The starting design was a minibinder of 85 residues, with three helices resting against a largely aromatic, helical surface of its target, a methyltransferase type 11 domain-containing protein from unclassified Nitrososphaerota. Binding was never measured, and all structures and outcomes described here were computed.

Target sequence, possibly one domain of the protein: MVKHWFHSYLLQHYSKNRSLVLDVGCAMRPYNDDYQCKYIGLDLPTRSYEGLKPDIFSDGSKLPFQDNIFDLLVSYAVIPYVKNVDKLLQEMHRVLKPKGIAVIIIMNLRGLALHPDTDFKNRYSSTRLNQKLEEHKFKSVIEKNIIAWFWSNYYNWTSVYAYAVVTPRK

Starting binder: MTPEQRRLKDYYIDELGVEKNEYLRLEKAGNPEDAEEMLEILERIKDLFRKIVAVDPDISEFMRDQIGLTILMLDEIQEKIRAAM

A model of the two together, with the target as the first chain:
């Protein structure tokens, strides 16, 4: 499987000094080997998994975890498909530790436009993604890492992805 | 890191943002006559990354290696621009 180097970089970097990551919407865990900490993968029970599979089957709108348990969350290619983004973000905020980090990667508007037959529930530019996160009491911290900041800006313009790295305000 | 080293690092990061934005503006415009300027901007971006490494004695080995990789990838972007000239 071919992985995007910058996505691998983000997952390696942000997991490096963490204790426990939740990968919300992990699919077949294409970046499984990049995580540098204890990992829990979560996804829907209604999907077919022909490779690596989730550790936990659950809907992201009601995460089966207590408050403030994860010091890292990852949401990779999930938000465009979710019916209730507000509930997802509320649950991500709830289970993330006060000084925890969430890494969010989605297709941007250009990426979504390449799939006209898919019924995306949500369509976000980088700006709208970050605004939505701020509405849910997240604060951006991507600019504290010059590599993450530089390439997220570059790929947001030149490719099909938008990026957010945020911490909860609690 | 000393306060002066912090100020210099912050200055280099600010300049990196300015150069990045100008590069992306020229790339979006797509004018072939901008190719030489785009190469020069990328060269200055690589130099700024080198200065950030040099000024920060607290920089991790991992971050230093990733900046090195970024410089190599910027080299590849420059080669593509040269090949299209």
């Amino acid at each position: 499987m071919v992985k995007h180097w910058f996505h691998s970089y983000l997952l390696q970097h942000y997991s490096k000094n963490r204790s426990l990551v939740l990968d919300v919407g992990c699919a077949m865990r294409p970046y499984n080997d990049d995580y540098q900490c204890k990992y829990i993968g979560l996804d829907l029970p209604t999907r077919s998994y022909e490779g690596l599979k989730p550790d936990i089957f659950s809907d992201g709108s009601k995460l089966p975890f207590q408050d403030n348990i994860f010091d890292l969350l990852v949401s990779y290619a999930v938000i465009p498909y979710v019916k209730n983004v507000d509930k997802l973000l509320q649950e991500m905020h709830r289970v993330l530790k006060p000084k925890g980090i969430a890494v969010i990667i989605i297709m941007n508007l250009r990426g979504l436009a390449l799939h006209p037959d898919t019924d995306f529930k949500n369509r976000y530019s980088s700006t709208r993604l970050n605004q939505k996160l701020e509405e849910h009491k997240f604060k951006s911290v991507i600019e504290k890492n010059i590599i993450a900041w530089f390439w997220s800006n570059y790929y947001n313009w030149t490719s099909v992805y938008a990026y957010a790295v945020v911490t909860p305000r609690k | 890191m000393t306060p002066e080293q912090r100020r210099l690092k912050d200055y280099y990061i600010d300049e990196l943002g300015v150069e990045k934005n100008e590069y992306l503006r020229l790339e979006k415009a797509g004018n072939p006559e901008d190719a030489e300027e785009m190469l020069e901007i990328l060269e200055r971006i690589k130099d700024l990354f080198r200065k950030i490494v040099a000024v920060d004695p607290d920089i991790s080995e991992f971050m230093r290696d990733q900046i090195g990789l970024t410089i190599l990838m910027l080299d590849e972007i420059q080669e593509k621009i040269r090949a299209a000239m």

The binder's first helix ran along target residues Ile146, Trp149, Phe150, Asn153, Tyr154 and Trp157. Its second helix touched the target's Ile146 and Phe150, while the third reached Trp5 and Tyr9 as well as Ile147, Phe150, Trp151 and Tyr154. Each candidate carried one swap in the binder and was compared with the template, the best design up to that point.

The first candidate, with aspartate in place of Glu27, was predicted to weaken binding. The glutamate, on the first helix, had lain against the target's Trp157. Aspartate keeps the charge but is one methylene shorter, so it may have offered the ring less surface. The candidate could not be placed reliably on the target, leaving that explanation untested.

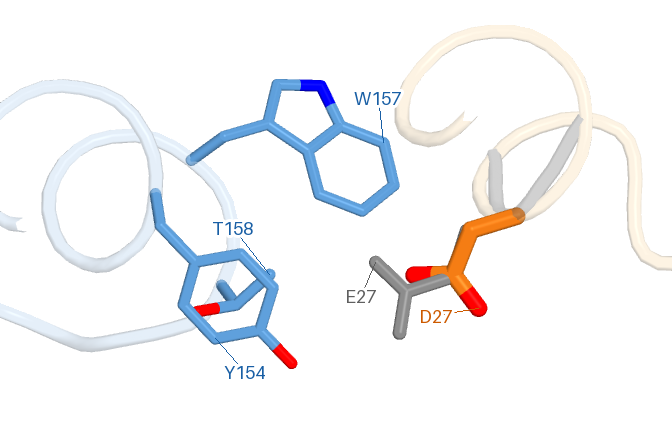
Aspartate in place of Glu27, overlaid on the earlier pose near target Tyr154, Trp157 and Thr158, with the old side chain gray, the new one orange and target residues blue. Each close-up shows one of several predicted models, with close polar atoms joined by dashes; the discussion ignores those that don't recur across predictions.

With alanine in place of Leu69, the modelled interaction got much weaker. This leucine on the third helix had rested on the target's Trp5. No trustworthy arrangement emerged for the candidate, but a lone methyl group would probably have left much of the indole ring uncovered.

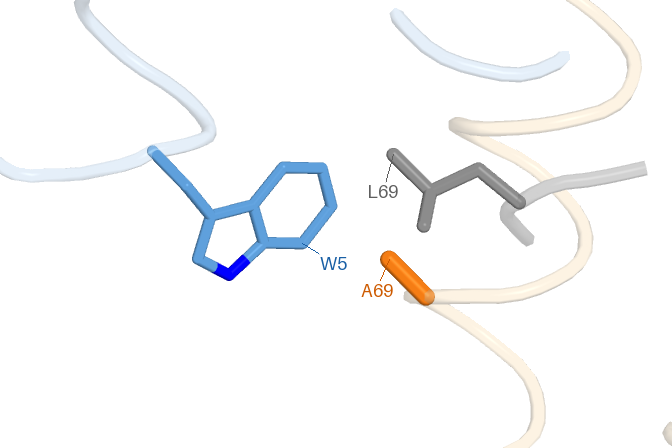
Alanine in place of Leu69, beside target Trp5.

Tyrosine in place of Leu69 was also predicted to impair binding severely, and the binder's position was again uncertain. Since both a smaller and a larger residue fared badly, the site beside the target's Trp5 seemed to suit leucine's intermediate size and branched shape.

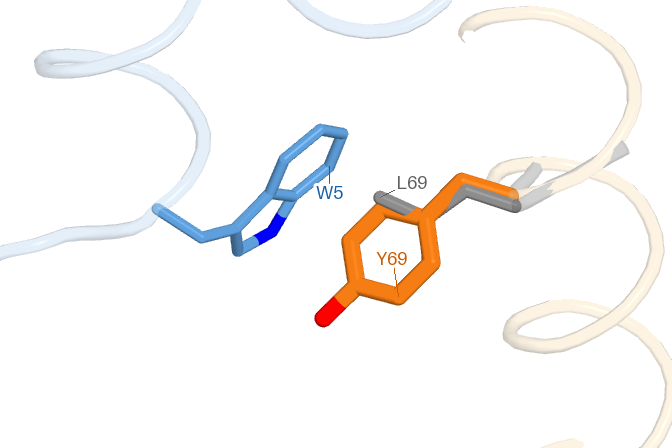
Tyrosine in place of Leu69, superimposed on the earlier pose at target Trp5.

Arginine in place of Lys20 was predicted to strengthen binding. The lysine, on the first helix, had leaned on the target's Trp149, Phe150 and Asn153. Arginine kept those contacts and added hydrogen bonds to Asn153 and the backbone of Trp149, while binder Ile13 also came to touch Trp149. The likely advantage lay in the guanidinium group, which can donate hydrogen bonds in several directions while the chain behind it lies against aromatic rings. This candidate became the template.

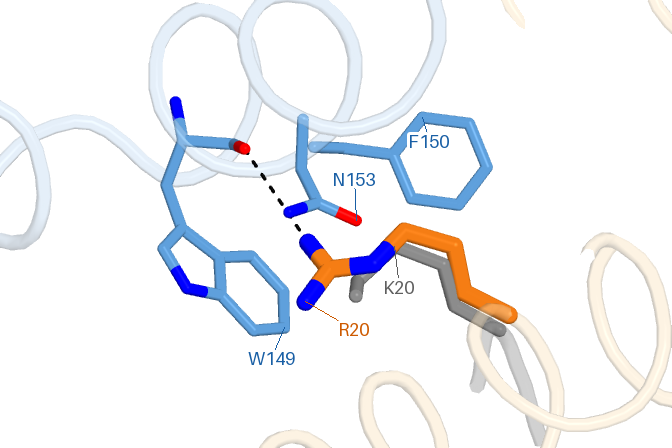
Arginine in place of Lys20, with target Trp149, Phe150 and Asn153.

Glycine in place of Gln66 was predicted to improve binding. The glutamine, on the third helix, had pressed against the target's Tyr9, whereas glycine only grazed Tyr9 and Ile147. Binder Phe62 gained a contact with target Gln12, and Arg20 lost its hydrogen bond to target Asn153. These changes did not readily explain the gain, particularly as glycine tends to destabilize helices, though removing the side chain may have relieved crowding. The swap was carried forward alongside Arg20.

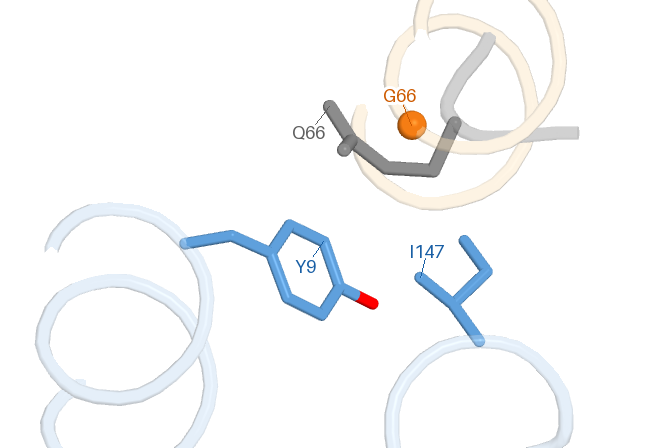
Glycine in place of Gln66, near target Tyr9 and Ile147.

Glutamate in place of Leu24 made the modelled interaction far weaker. The leucine, on the first helix, had nestled against the target's Tyr154 and Trp157. Glutamate made no lasting contact, and the binder adopted a different pose. A carboxylate is costly to remove from water, and the two rings presumably offered little in return.

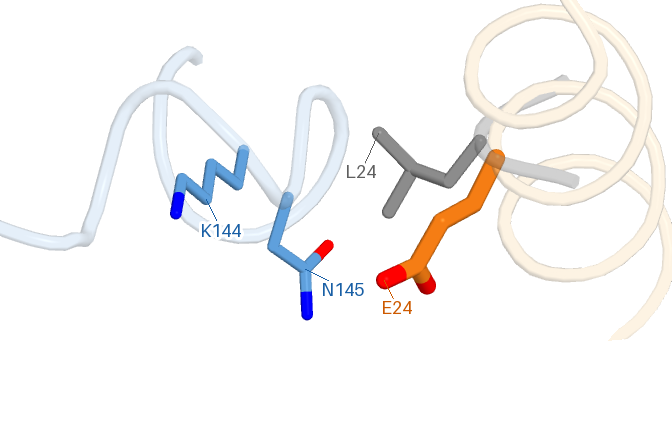
Glutamate in place of Leu24, with the old binder laid onto the new pose near target Lys144 and Asn145.

Tyrosine in place of Phe49 was predicted to weaken binding sharply. In the template, this second-helix ring met the target's Phe150. The candidate had no dependable placement, but the only chemical difference was a hydroxyl, which may have found neither room nor a hydrogen-bond partner in these nonpolar surroundings.

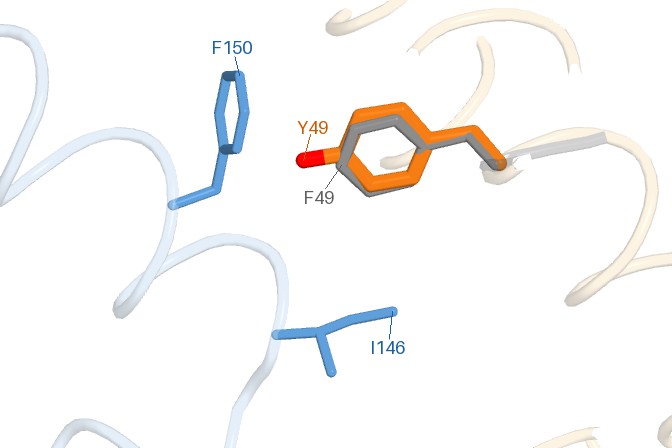
Tyrosine in place of Phe49, overlaid on the earlier pose by target Ile146 and Phe150.

With valine in place of Thr70, the modelled interaction became much weaker. The threonine, on the third helix, had both touched the target's Trp151 and hydrogen-bonded to it. Valine has nearly the same shape but carries a methyl where threonine has its hydroxyl. Although the candidate's pose was unresolved, so close a comparison pointed to the hydrogen bond as important.

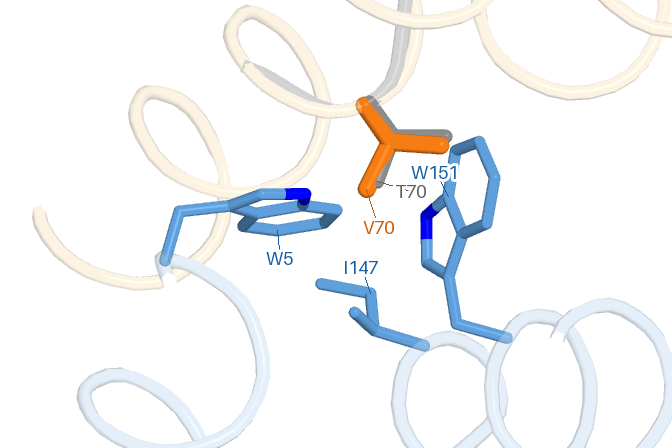
Valine in place of Thr70, superimposed on the earlier pose among target Trp5, Ile147 and Trp151.

Glutamine in place of Leu74 was predicted to impair binding greatly. One turn along from Thr70, the leucine had fitted against the target's Phe150 and Trp151. No clear binding arrangement was found for the candidate. An amide there would probably have given up water without gaining hydrogen bonds to compensate.

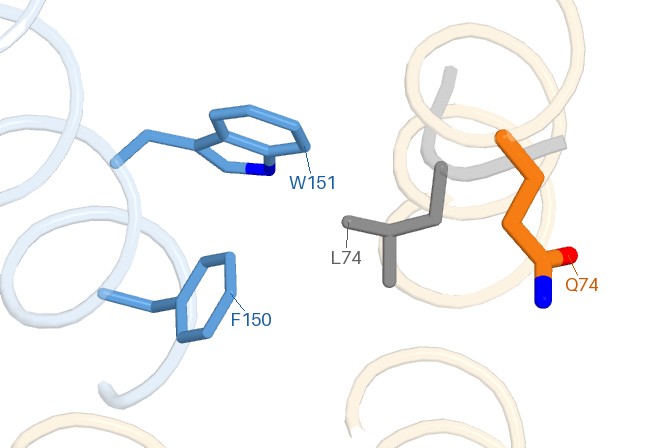
Glutamine in place of Leu74, overlaid on the earlier pose at target Phe150 and Trp151.

Tryptophan in place of Arg20 was predicted to weaken binding substantially. In this template, the arginine lay against the target's Trp149, Phe150 and Asn153. The candidate could not be positioned with any certainty, and the broad, rigid indole may have been unable to follow the path of the slender arginine.

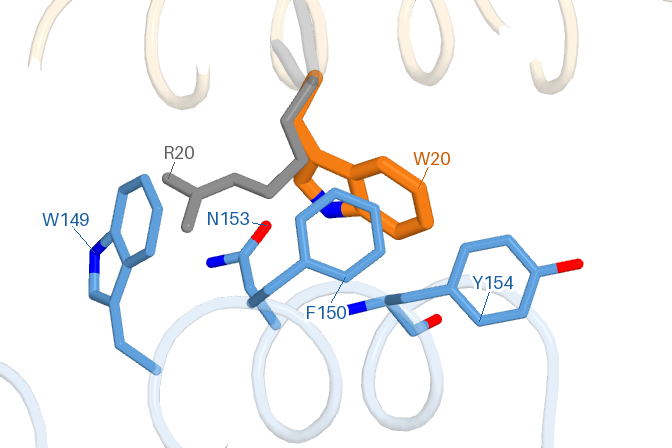
Tryptophan in place of Arg20, set on the earlier pose with target Trp149, Phe150, Asn153 and Tyr154.

Tyrosine in place of Arg20 likewise left the modelled interaction far weaker and the pose in doubt. Its hydroxyl can form hydrogen bonds, but a single donor fixed on a ring was apparently no substitute for a flexible, positively charged side chain.

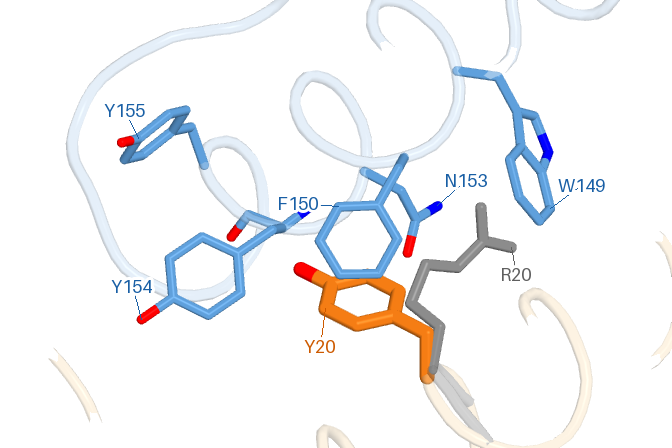
Tyrosine in place of Arg20, overlaid on the earlier pose near target Trp149, Phe150, Asn153, Tyr154 and Tyr155.

Phenylalanine in place of Arg20 was predicted to impair binding heavily, again without a reliable pose. With all three rings faring badly, the aromatic neighbours on the target were evidently not enough to make this a good site for an aromatic residue.

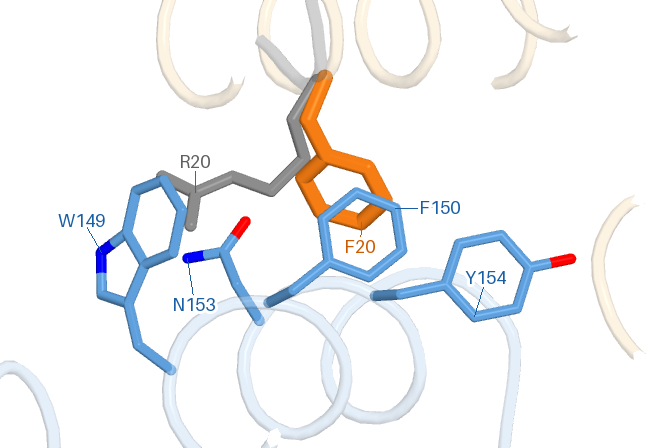
Phenylalanine in place of Arg20, superimposed on the earlier pose beside target Trp149, Phe150, Asn153 and Tyr154.

With alanine in place of Phe62, the modelled interaction got stronger. The phenylalanine, on the third helix, had touched the target's Tyr9, Gln12 and His13, whereas alanine held no consistent contact. Elsewhere, binder Arg20 regained its hydrogen bond to target Asn153 and formed another to the backbone of Phe150. Losing the bulky ring may have let the binder settle more favorably around the arginine. This candidate, carrying Arg20, Ala62 and Gly66, became the template.

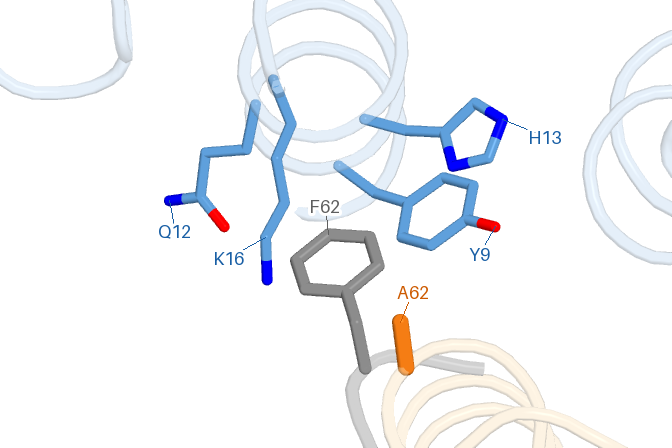
Alanine in place of Phe62, with target Tyr9, Gln12, His13 and Lys16.

Glutamine in place of Met73 was predicted to weaken binding markedly. The methionine, on the third helix, had bridged the target's Trp5 and Trp151. Glutamine still touched both and even added a hydrogen bond to Trp5, so the contacts alone did not account for the result. Methionine's polarizable thioether suits aromatic rings, and the new bond probably failed to repay the cost of burying an amide.

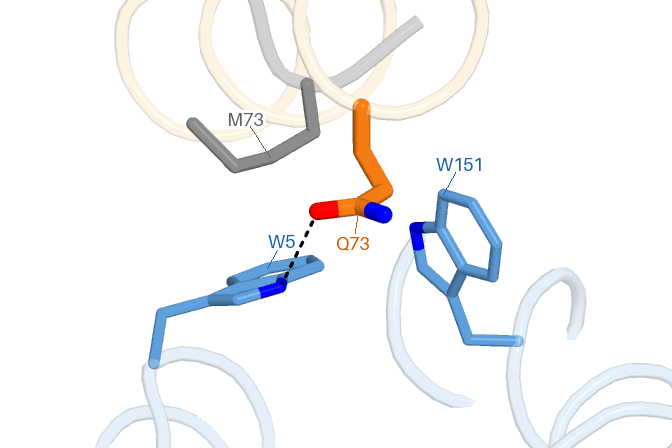
Glutamine in place of Met73, alongside target Trp5 and Trp151.

Phenylalanine in place of Arg20, now on the template containing Ala62, again made the modelled interaction much weaker. This time the contacts could be read. The ring touched the target's Trp149, Phe150, Asn153 and Tyr154, but could not supply arginine's hydrogen bonds to Asn153 and the backbone of Trp149 and Phe150. Binder Glu27 and Phe49 picked up contacts with target Thr158 and Ile146, respectively, while Ile13 lost target Trp149 and Leu24 lost Tyr154. Packing, it appeared, could not replace the polar anchoring.

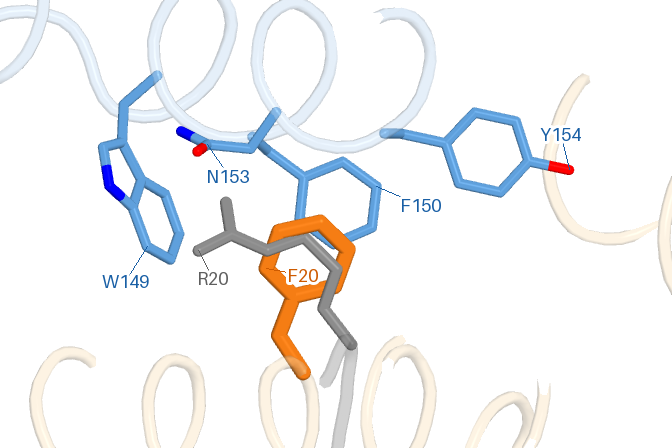
Phenylalanine in place of Arg20, among target Trp149, Phe150, Asn153 and Tyr154.

Phenylalanine in place of Leu24 was predicted to impair binding. It kept leucine's contacts with the target's Tyr154 and Trp157 and added Asn153, while binder Glu27 and Lys28 reached target Thr158 and Trp157, respectively. However, Arg20 lost both hydrogen bonds to the target backbone, and Ile13 slipped off target Trp149. The larger ring may have nudged the first helix out of its best position. Taken with the glutamate result, this suggested a site that needed a nonpolar residue of moderate size.

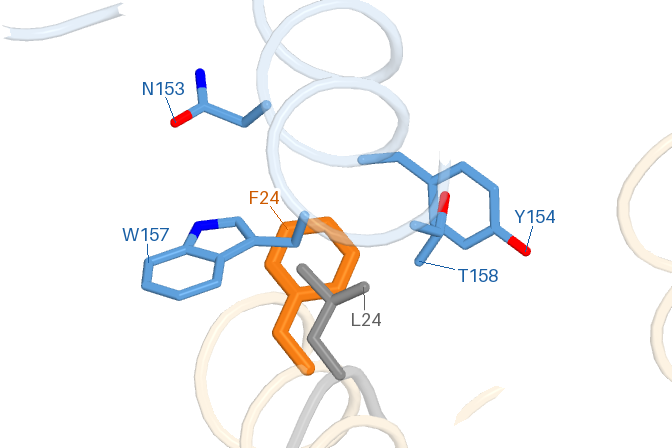
Phenylalanine in place of Leu24, with target Asn153, Tyr154, Trp157 and Thr158.

Leucine in place of Arg20 was predicted to weaken binding by a wide margin. It touched only the target's Phe150 and Tyr154, giving up Trp149, Asn153 and all of arginine's hydrogen bonds. Binder Ile13 also lost target Trp149, and new contacts from Lys28 to target Trp157 and from Phe49 to target Ile146 did not compensate. Ring bulk was therefore unlikely to be the whole problem at this position, where reach and polarity also seemed to matter.

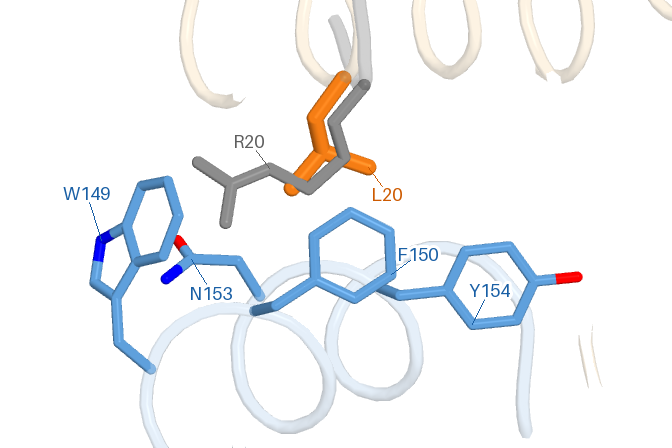
Leucine in place of Arg20, near target Trp149, Phe150, Asn153 and Tyr154.

With threonine in place of Arg20, the modelled interaction got far weaker. The binder shifted, leaving the threonine against the target's Ile147 with none of arginine's contacts. Binder Thr70 gained target Phe150, and Ile13 lost Trp149. Though polar, threonine was probably too short to reach arginine's partners.

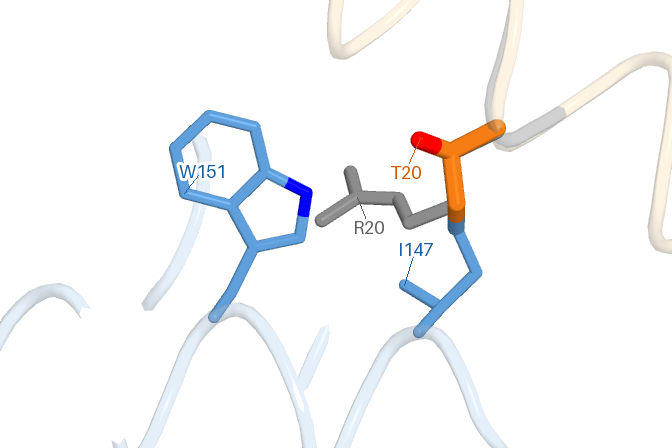
Threonine in place of Arg20, with the old binder laid onto the new pose near target Ile147 and Trp151.

The best design overall combined arginine in place of Lys20, alanine in place of Phe62 and glycine in place of Gln66. It was predicted to bind far more strongly than the starting design, and its interface was modelled with confidence.

Final binder: MTPEQRRLKDYYIDELGVERNEYLRLEKAGNPEDAEEMLEILERIKDLFRKIVAVDPDISEAMRDGIGLTILMLDEIQEKIRAAM

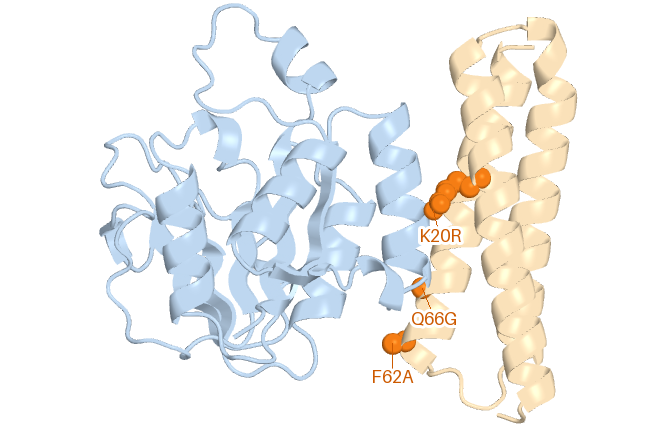
The whole final complex, with the target pale blue, the binder pale orange and side chains that differ from the start shown as orange spheres.

Against this target, the predictions favored closely fitting nonpolar side chains on the aromatic surface, held by two polar anchors. One anchor was binder Arg20, long enough to hydrogen-bond to the target's Asn153 and the backbone of Trp149 and Phe150. The other was Thr70, bonded to target Trp151. Around them, the favored binder residues were Leu24 against Tyr154 and Trp157, Phe49 against Phe150, Leu69 against Trp5, Met73 across Trp5 and Trp151, and Leu74 against Phe150 and Trp151. Glutamate was preferred to aspartate at binder position 27, and small residues did better at 62 and 66, even at the cost of contact with target Tyr9.

The changes to avoid, by the same predictions, were rings or short side chains at binder position 20, loss of the hydroxyl at 70, added polarity at 24, 49, 73 or 74, a bulkier residue at 24, and a much smaller or larger one at 69. Extra contacts or an extra hydrogen bond did not by themselves make a better design.